Our starting design is an 86-residue minibinder against phage tail protein E from Pseudoroseomonas cervicalis.

Target: MTEHMDDTLTITLPQPVAANGAEYSELTLREPTIGDMIEMMKAKTDLEQTQKLISLCSGLPIPAVSKLPIRVVTQAADFFARFIPPSPPTGAK

Starting design: SPELSEEERIYIHARAWIYLMKKRRALFELREEGASREELIEALRGYLEEFRRRREEAEREGDEYALEVAEYVIEGIERMIEEVEQ

In silico complex, binder last:
Amino acid sequence: MTEHMDDTLTITLPQPVAANGAEYSELTLREPTIGDMIEMMKAKTDLEQTQKLISLCSGLPIPAVSKLPIRVVTQAADFFARFIPPSPPTGAK
Amino acid sequence: SPELSEEERIYIHARAWIYLMKKRRALFELREEGASREELIEALRGYLEEFRRRREEAEREGDEYALEVAEYVIEGIERMIEEVEQ
């Protein structure tokens, strides 16, 4: 097995978020798969796409993700961006 | 575009999404610094002009990948302007 802890991000939430009878004090994100990217792109807006990707990679339900502070959401987006290659060679601008 | 592969479409969306989330972070920081609604719209219009120039360059160079990225970013920035104006 070659997956290691540096392919994850754990964020301690400034306040717990609650949904579906559960409370969450941490957000733990794994590296997204191609399938996760395809699913997140079905959402209409960039914010909804980010929320979807967070849900897919953390296991948090969407109602909990929708309560996350914006700075946590953008921090998650920065983490995910690290796994996206710069572009195919011909379209790299 | 019907000539782009599914993999290329995924990369186009992902690249545009990165640009858009960076702009959302920039707007959040401006708001934290006390920027007015009009100042936020002005910043967004500057970003819009930037990506319109990138679209023109991509068209001129025949760079279909960069063209599609710019089009998605433009649409997203236009949506952000509407959100701020609401």
């Amino acid at each position: 097995m070659t997956e290691h802890m540096d392919d994850t991000l754990t964020i301690t939430l400034p306040q717990p978020v609650a949904a579906n009878g559960a409370e969450y004090s941490e957000l733990t994100l794994r590296e997204p798969t191609i399938g996760d990217m395809i699913e997140m792109m079905k959402a209409k807006t960039d914010l909804e796409q980010t929320q979807k990707l967070i849900s897919l990679c953390s296991g948090l339900p969407i109602p909990a993700v929708s309560k996350l502070p914006i700075r946590v959401v953008t921090q998650a987006a920065d983490f995910f961006a690290r796994f996206i290659p710069p572009s195919p060679p011909t379209g790299a601008k | 575009s019907p000539e782009l592969s599914e993999e290329e479409r995924i990369y186009i969306h992902a690249r545009a999404w990165i640009y858009l989330m960076k702009k959302r972070r920039a707007l959040f920081e401006l708001r934290e610094e006390g920027a007015s609604r009009e100042e936020l719209i002005e910043a967004l219009r500057g970003y819009l002009e930037e990506f319109r120039r990138r679209r023109e360059e991509a068209e001129r160079e025949g760079d279909e990948y960069a063209l599609e990225v710019a089009e998605y970013v433009i649409e997203g920035i236009e949506r952000m302007i509407e959100e701020v104006e609401q």

The binder lays its first helix across the target's helices and a proline-rich loop, with W17 in the middle of the interface. From its third helix, Y65 reaches the loop and R79 pairs with target D46. Structures and effects alike are computed, not measured: each effect comes from comparing predicted interfaces.

## Design 1

We begin with I10L+I18Y. Binder I10 rests on target I38 and M41, and I18 on A81 and I84. The predicted effect is strongly negative. L10 trades M41 for M37, while Y18 hardly reaches its partners. The ring may fit this small hydrophobic patch poorly, though either mutation could be responsible.

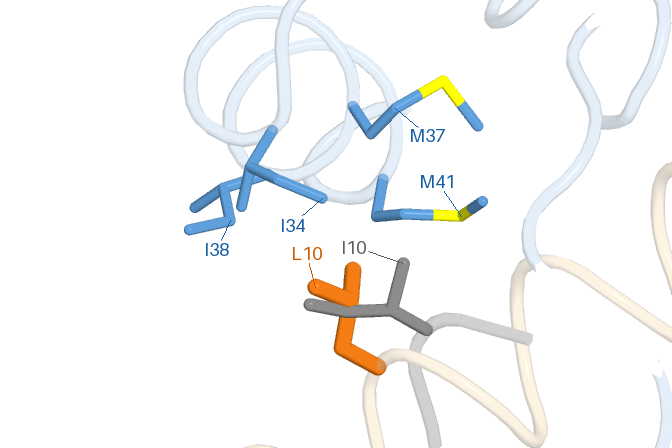
I10L beside target M37, I38 and M41, with the old side chain gray, the new one orange and target residues blue. Each close-up shows one of several predicted models, with close polar atoms joined by dashes; a bond that most other predictions lack is treated as absent in the text.

## Design 2

Next is L20N+M21L+Y65F. L20 touches target D46, M21 spans D46, L47, T50 and A77, and Y65 lies against P88. This comes out behind in the prediction. N20 only grazes D46 and L21 keeps just A77, although F65 adds S87. Thinner packing at the center is a plausible cause.

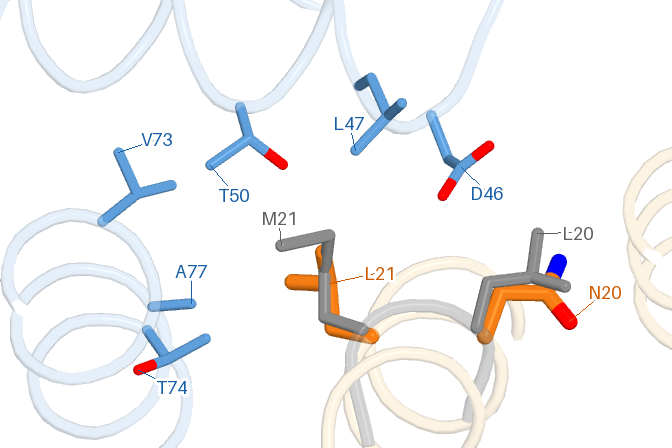
M21L and L20N near target D46, L47, T50 and A77.

## Design 3

Y65W enlarges the ring that meets target P88. It is predicted to weaken binding. W65 still sits on P88, so the contacts offer no explanation.

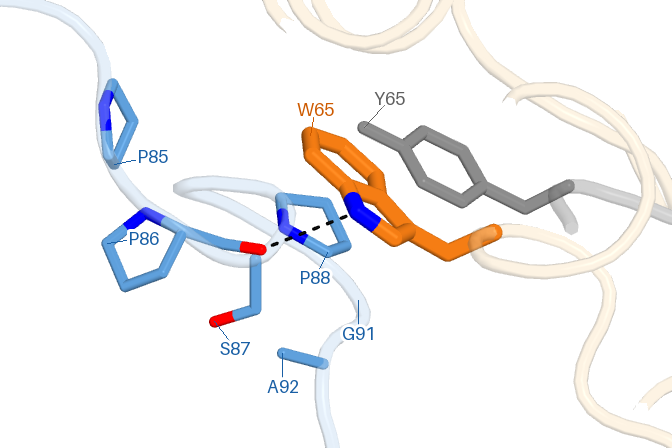
Y65W alongside target P85 through P88.

## Design 4

I10E+H13W changes two binder residues that touch target M41, with I10 also covering I38. The design falls far behind in the prediction, and the model cannot place it reliably. A charge on this hydrophobic patch may be costly, as may the extra bulk.

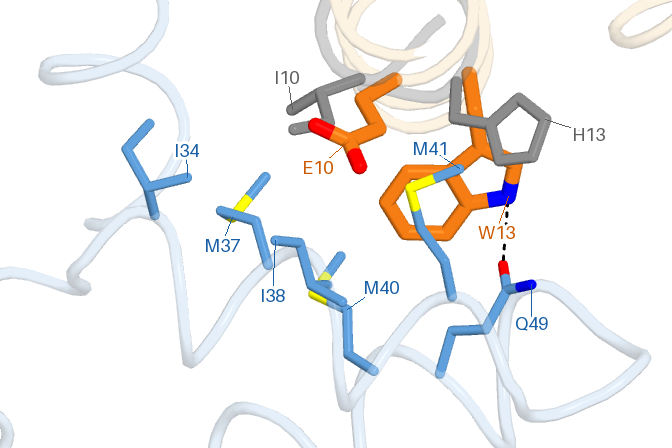
H13W and I10E near target I38, M40 and M41.

## Design 5

R25N replaces an arginine that leans on target T74 and forms a salt bridge with D78. The predicted effect is negative. N25 keeps T74, but the bridge goes, and binder W17 and M21 lose some packing. Both losses may contribute.

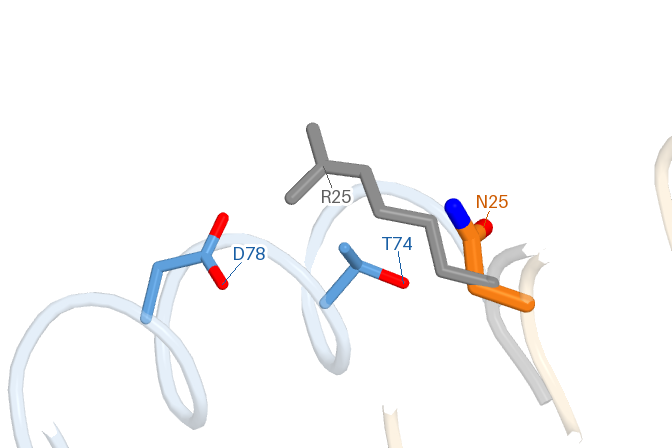
R25N with target T74 and D78.

## Design 6

Now we try R15K+R25K+Y65H. R15 hydrogen-bonds to the backbone of target P85 and P86, R25 meets T74 and D78, and Y65 touches P88. Together, the mutations are predicted to strengthen binding, and all are carried forward. K25 and H65 keep the old contacts, K15 merely brushes the loop, and binder Y11 gains S87. The loop may settle better against Y11, but no single mutation can take the credit.

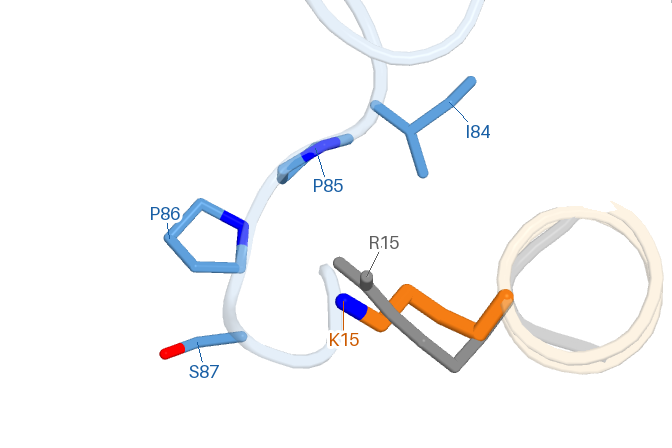
R15K beside target I84 through S87.

## Design 7

Y11S+W17E replaces two aromatics. Y11 lines target S87 through P89 and hydrogen-bonds to the P86 backbone. W17 nestles among M40, D46, T50, L53, A77 and F80, hydrogen-bonding to T50. The predicted effect is severely negative, and no dependable binding arrangement emerges. Removing both rings and putting a charge in a largely hydrophobic pocket probably costs too much.

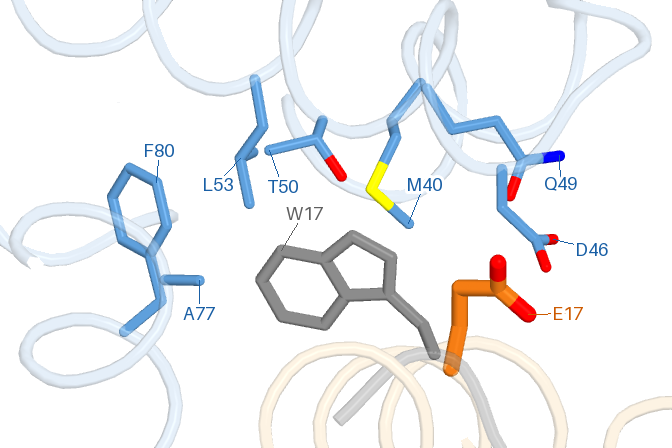
W17E among target M40, D46, T50, L53, A77 and F80.

## Design 8

In E6D+I10F, E6 starts out skimming target I38, while I10 covers I38 and M41. The pair comes out behind in the prediction. D6 finds no lasting partner, and F10 leaves I38 for I34 and M37, keeping M41. An aromatic ring may suit this patch less well than a flexible or compact chain.

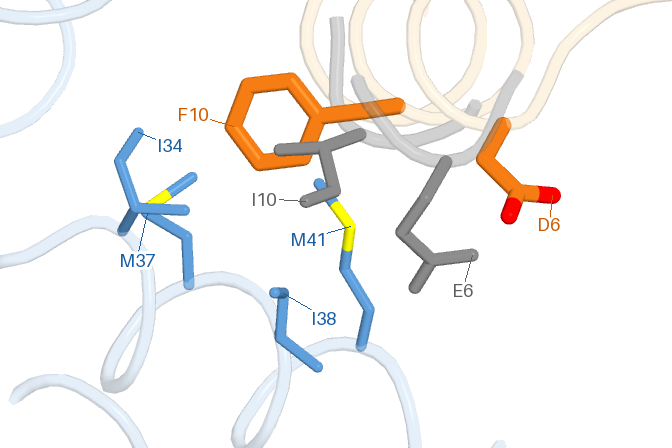
I10F and E6D near target I34, M37, I38 and M41.

## Design 9

W17Y puts a smaller aromatic in the pocket formed by target M40, T50, F80 and their neighbors. It is predicted to weaken binding drastically, leaving the binder's placement uncertain. Since this mutation stands alone, we can infer that the pocket favors tryptophan's broad ring, perhaps also its hydrogen bond to T50.

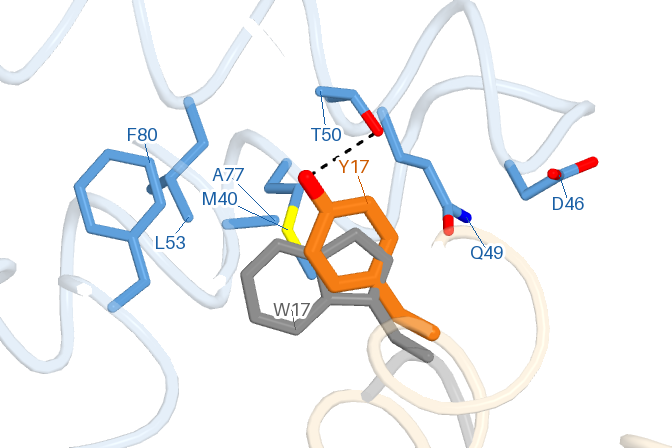
W17Y surrounded by target M40, T50, L53, A77 and F80.

## Design 10

Next comes E7W+I10M+Y11L. E7 grazes target P89, I10 covers I38 and M41, and Y11 follows the loop. The predicted effect is roughly neutral, so we keep the best design so far. W7 reaches I34, M10 meets M37 and I38, and L11 touches only P85. Binder Y72 also hydrogen-bonds to Q49, so gains may offset the reduced loop contact.

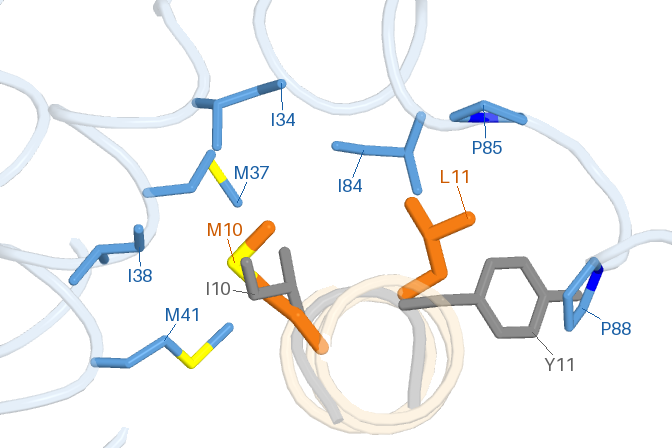
Y11L and I10M near target M37, I38, P85 and P88.

## Design 11

I18P+K25R alters the residue on target A81 and I84 and the lysine at T74 and D78. The prediction puts it far behind. P18 scarcely touches A81, and R25 keeps T74 without the salt bridge. Proline is the likelier cause, since it disrupts helices and the starting design already accommodated R25.

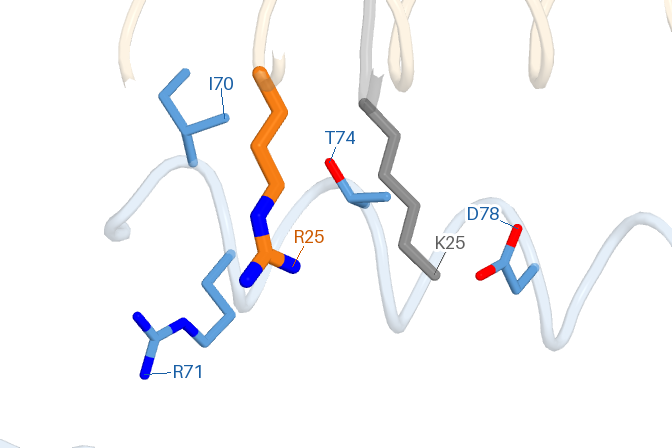
K25R near target T74 and D78.

## Design 12

R79L removes an arginine that touches target T45 and pairs with D46. The predicted effect is positive, making this the best design so far. L79 lies against K44, while binder W17 shifts toward A81 and F28 gains T74. Leucine may suit the hydrocarbon stem of K44, and binder R24 still supplies a salt bridge to D46.

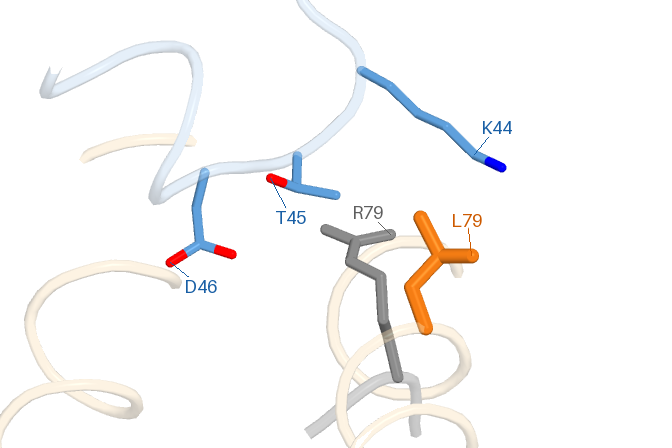
R79L beside target K44, T45 and D46.

## Design 13

With I10E+M21R+F28R, we replace I10 on target I38 and M41, M21 on the patch around L47 and A77, and F28 on I70 and T74. These mutations are predicted to weaken binding greatly, and no convincing complex forms. Charges along the helix's hydrophobic face probably undermine its packing.

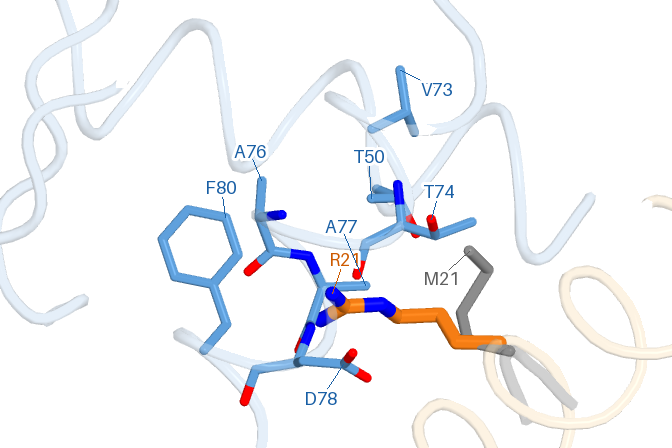
M21R near target T50, T74 and A77, with the variant overlaid on the earlier design's pose.

## Design 14

Consider E6S+L20K+K25L. E6 brushes target I38, L20 touches D46, and K25 meets T74 and D78. The predicted effect is strongly negative. S6 has no stable contact, K20 touches D46 without a salt bridge, and L25 keeps only T74. Losing the D78 pairing and some neighboring packing may contribute, but we cannot separate the causes.

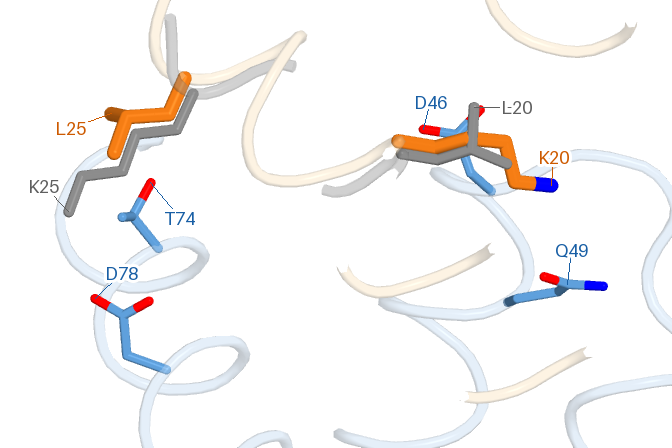
K25L and L20K near target D46, T74 and D78.

## Design 15

A14V enlarges a small side chain facing target I84. It comes out far behind in the prediction. V14 still touches I84, but contacts shift along the helix, with binder Y11 losing P89 and F28 losing T74. Valine probably crowds a tight spot, and it also favors helices less than alanine does.

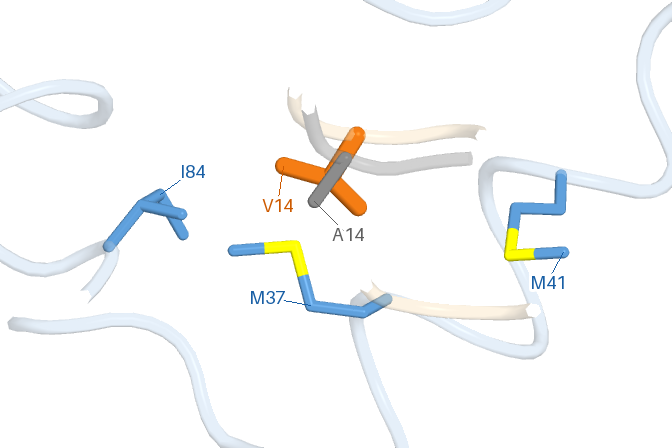
A14V with target M37, M41 and I84.

## Design 16

In E8F+L79I, E8 initially grazes target P89 and L79 rests on K44. The predicted effect is negative. F8 only skims A92, and I79 leaves K44 for a faint contact with T45. Branching nearer the backbone may deny isoleucine the fit that leucine achieves.

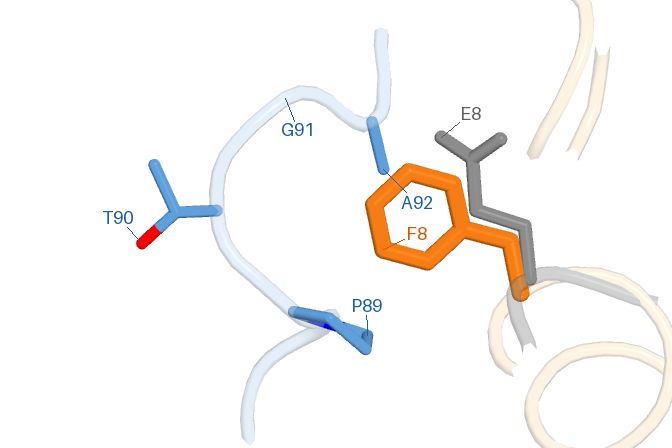
E8F beside target P89 through A92.

## Design 17

Y11W+F28W enlarges Y11, on the target's loop, and F28, on I70 and T74. This comes out ahead in the prediction, and we keep both mutations. W11 covers P85 through P89 and hydrogen-bonds to the backbone of P85 and S87, while W28 meets L47 and I70. Broad rings suit prolines and hydrophobic patches, which may outweigh the loss of binder K25's salt bridge to D78.

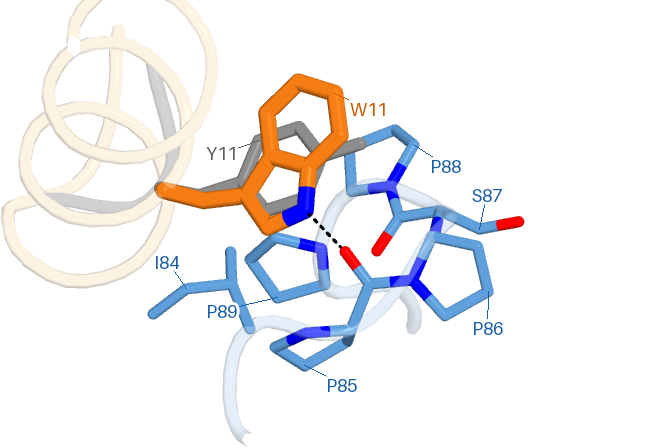
Y11W along target I84 through P89.

## Design 18

R24Y+L79Y replaces R24, which touches target L47 and forms a salt bridge with D46, and L79, which rests on K44. It is predicted to weaken binding sharply. Y24 hardly reaches L47, and Y79 only brushes T45. Leaving D46 without a positive partner is a likely cost, along with the lost packing.

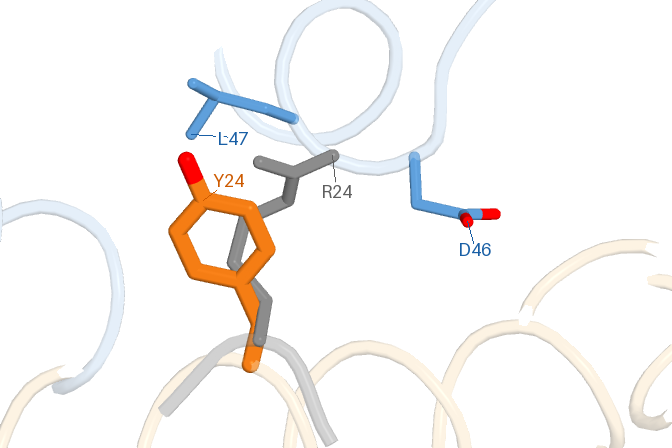
R24Y with target D46 and L47.

## What this target wants

The best design overall is design 17, carrying Y11W+R15K+R25K+F28W+Y65H+R79L. It comes out far ahead of the start in the prediction, with a confidently modelled interface.

Final design: SPELSEEERIWIHAKAWIYLMKKRKALWELREEGASREELIEALRGYLEEFRRRREEAEREGDEHALEVAEYVIEGIELMIEEVEQ

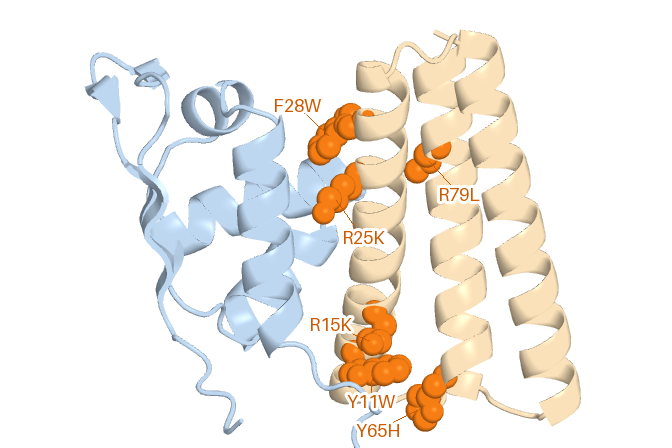
The final complex, with the target pale blue, the binder pale orange and side chains changed from the start as orange spheres.

The predictions favor a largely hydrophobic helix face built around binder W17, in the pocket by target M40, T50 and F80. Beside it, they favor a small A14 against target I84, with I10, I18 and M21 filling the neighboring patches. Tryptophans at binder positions 11 and 28, tested only together, cover the proline-rich loop and target L47 and I70.

Around that core, the favored binder has R24 pairing with target D46, L79 against K44, K25 on T74 and H65 on P88. Not every salt bridge needs preserving, since those from positions 25 and 79 disappear as predicted binding improves. The predictions argue against charges on the hydrophobic face, proline within the helix, extra bulk at positions 14 or 65, and replacing W17, even with tyrosine.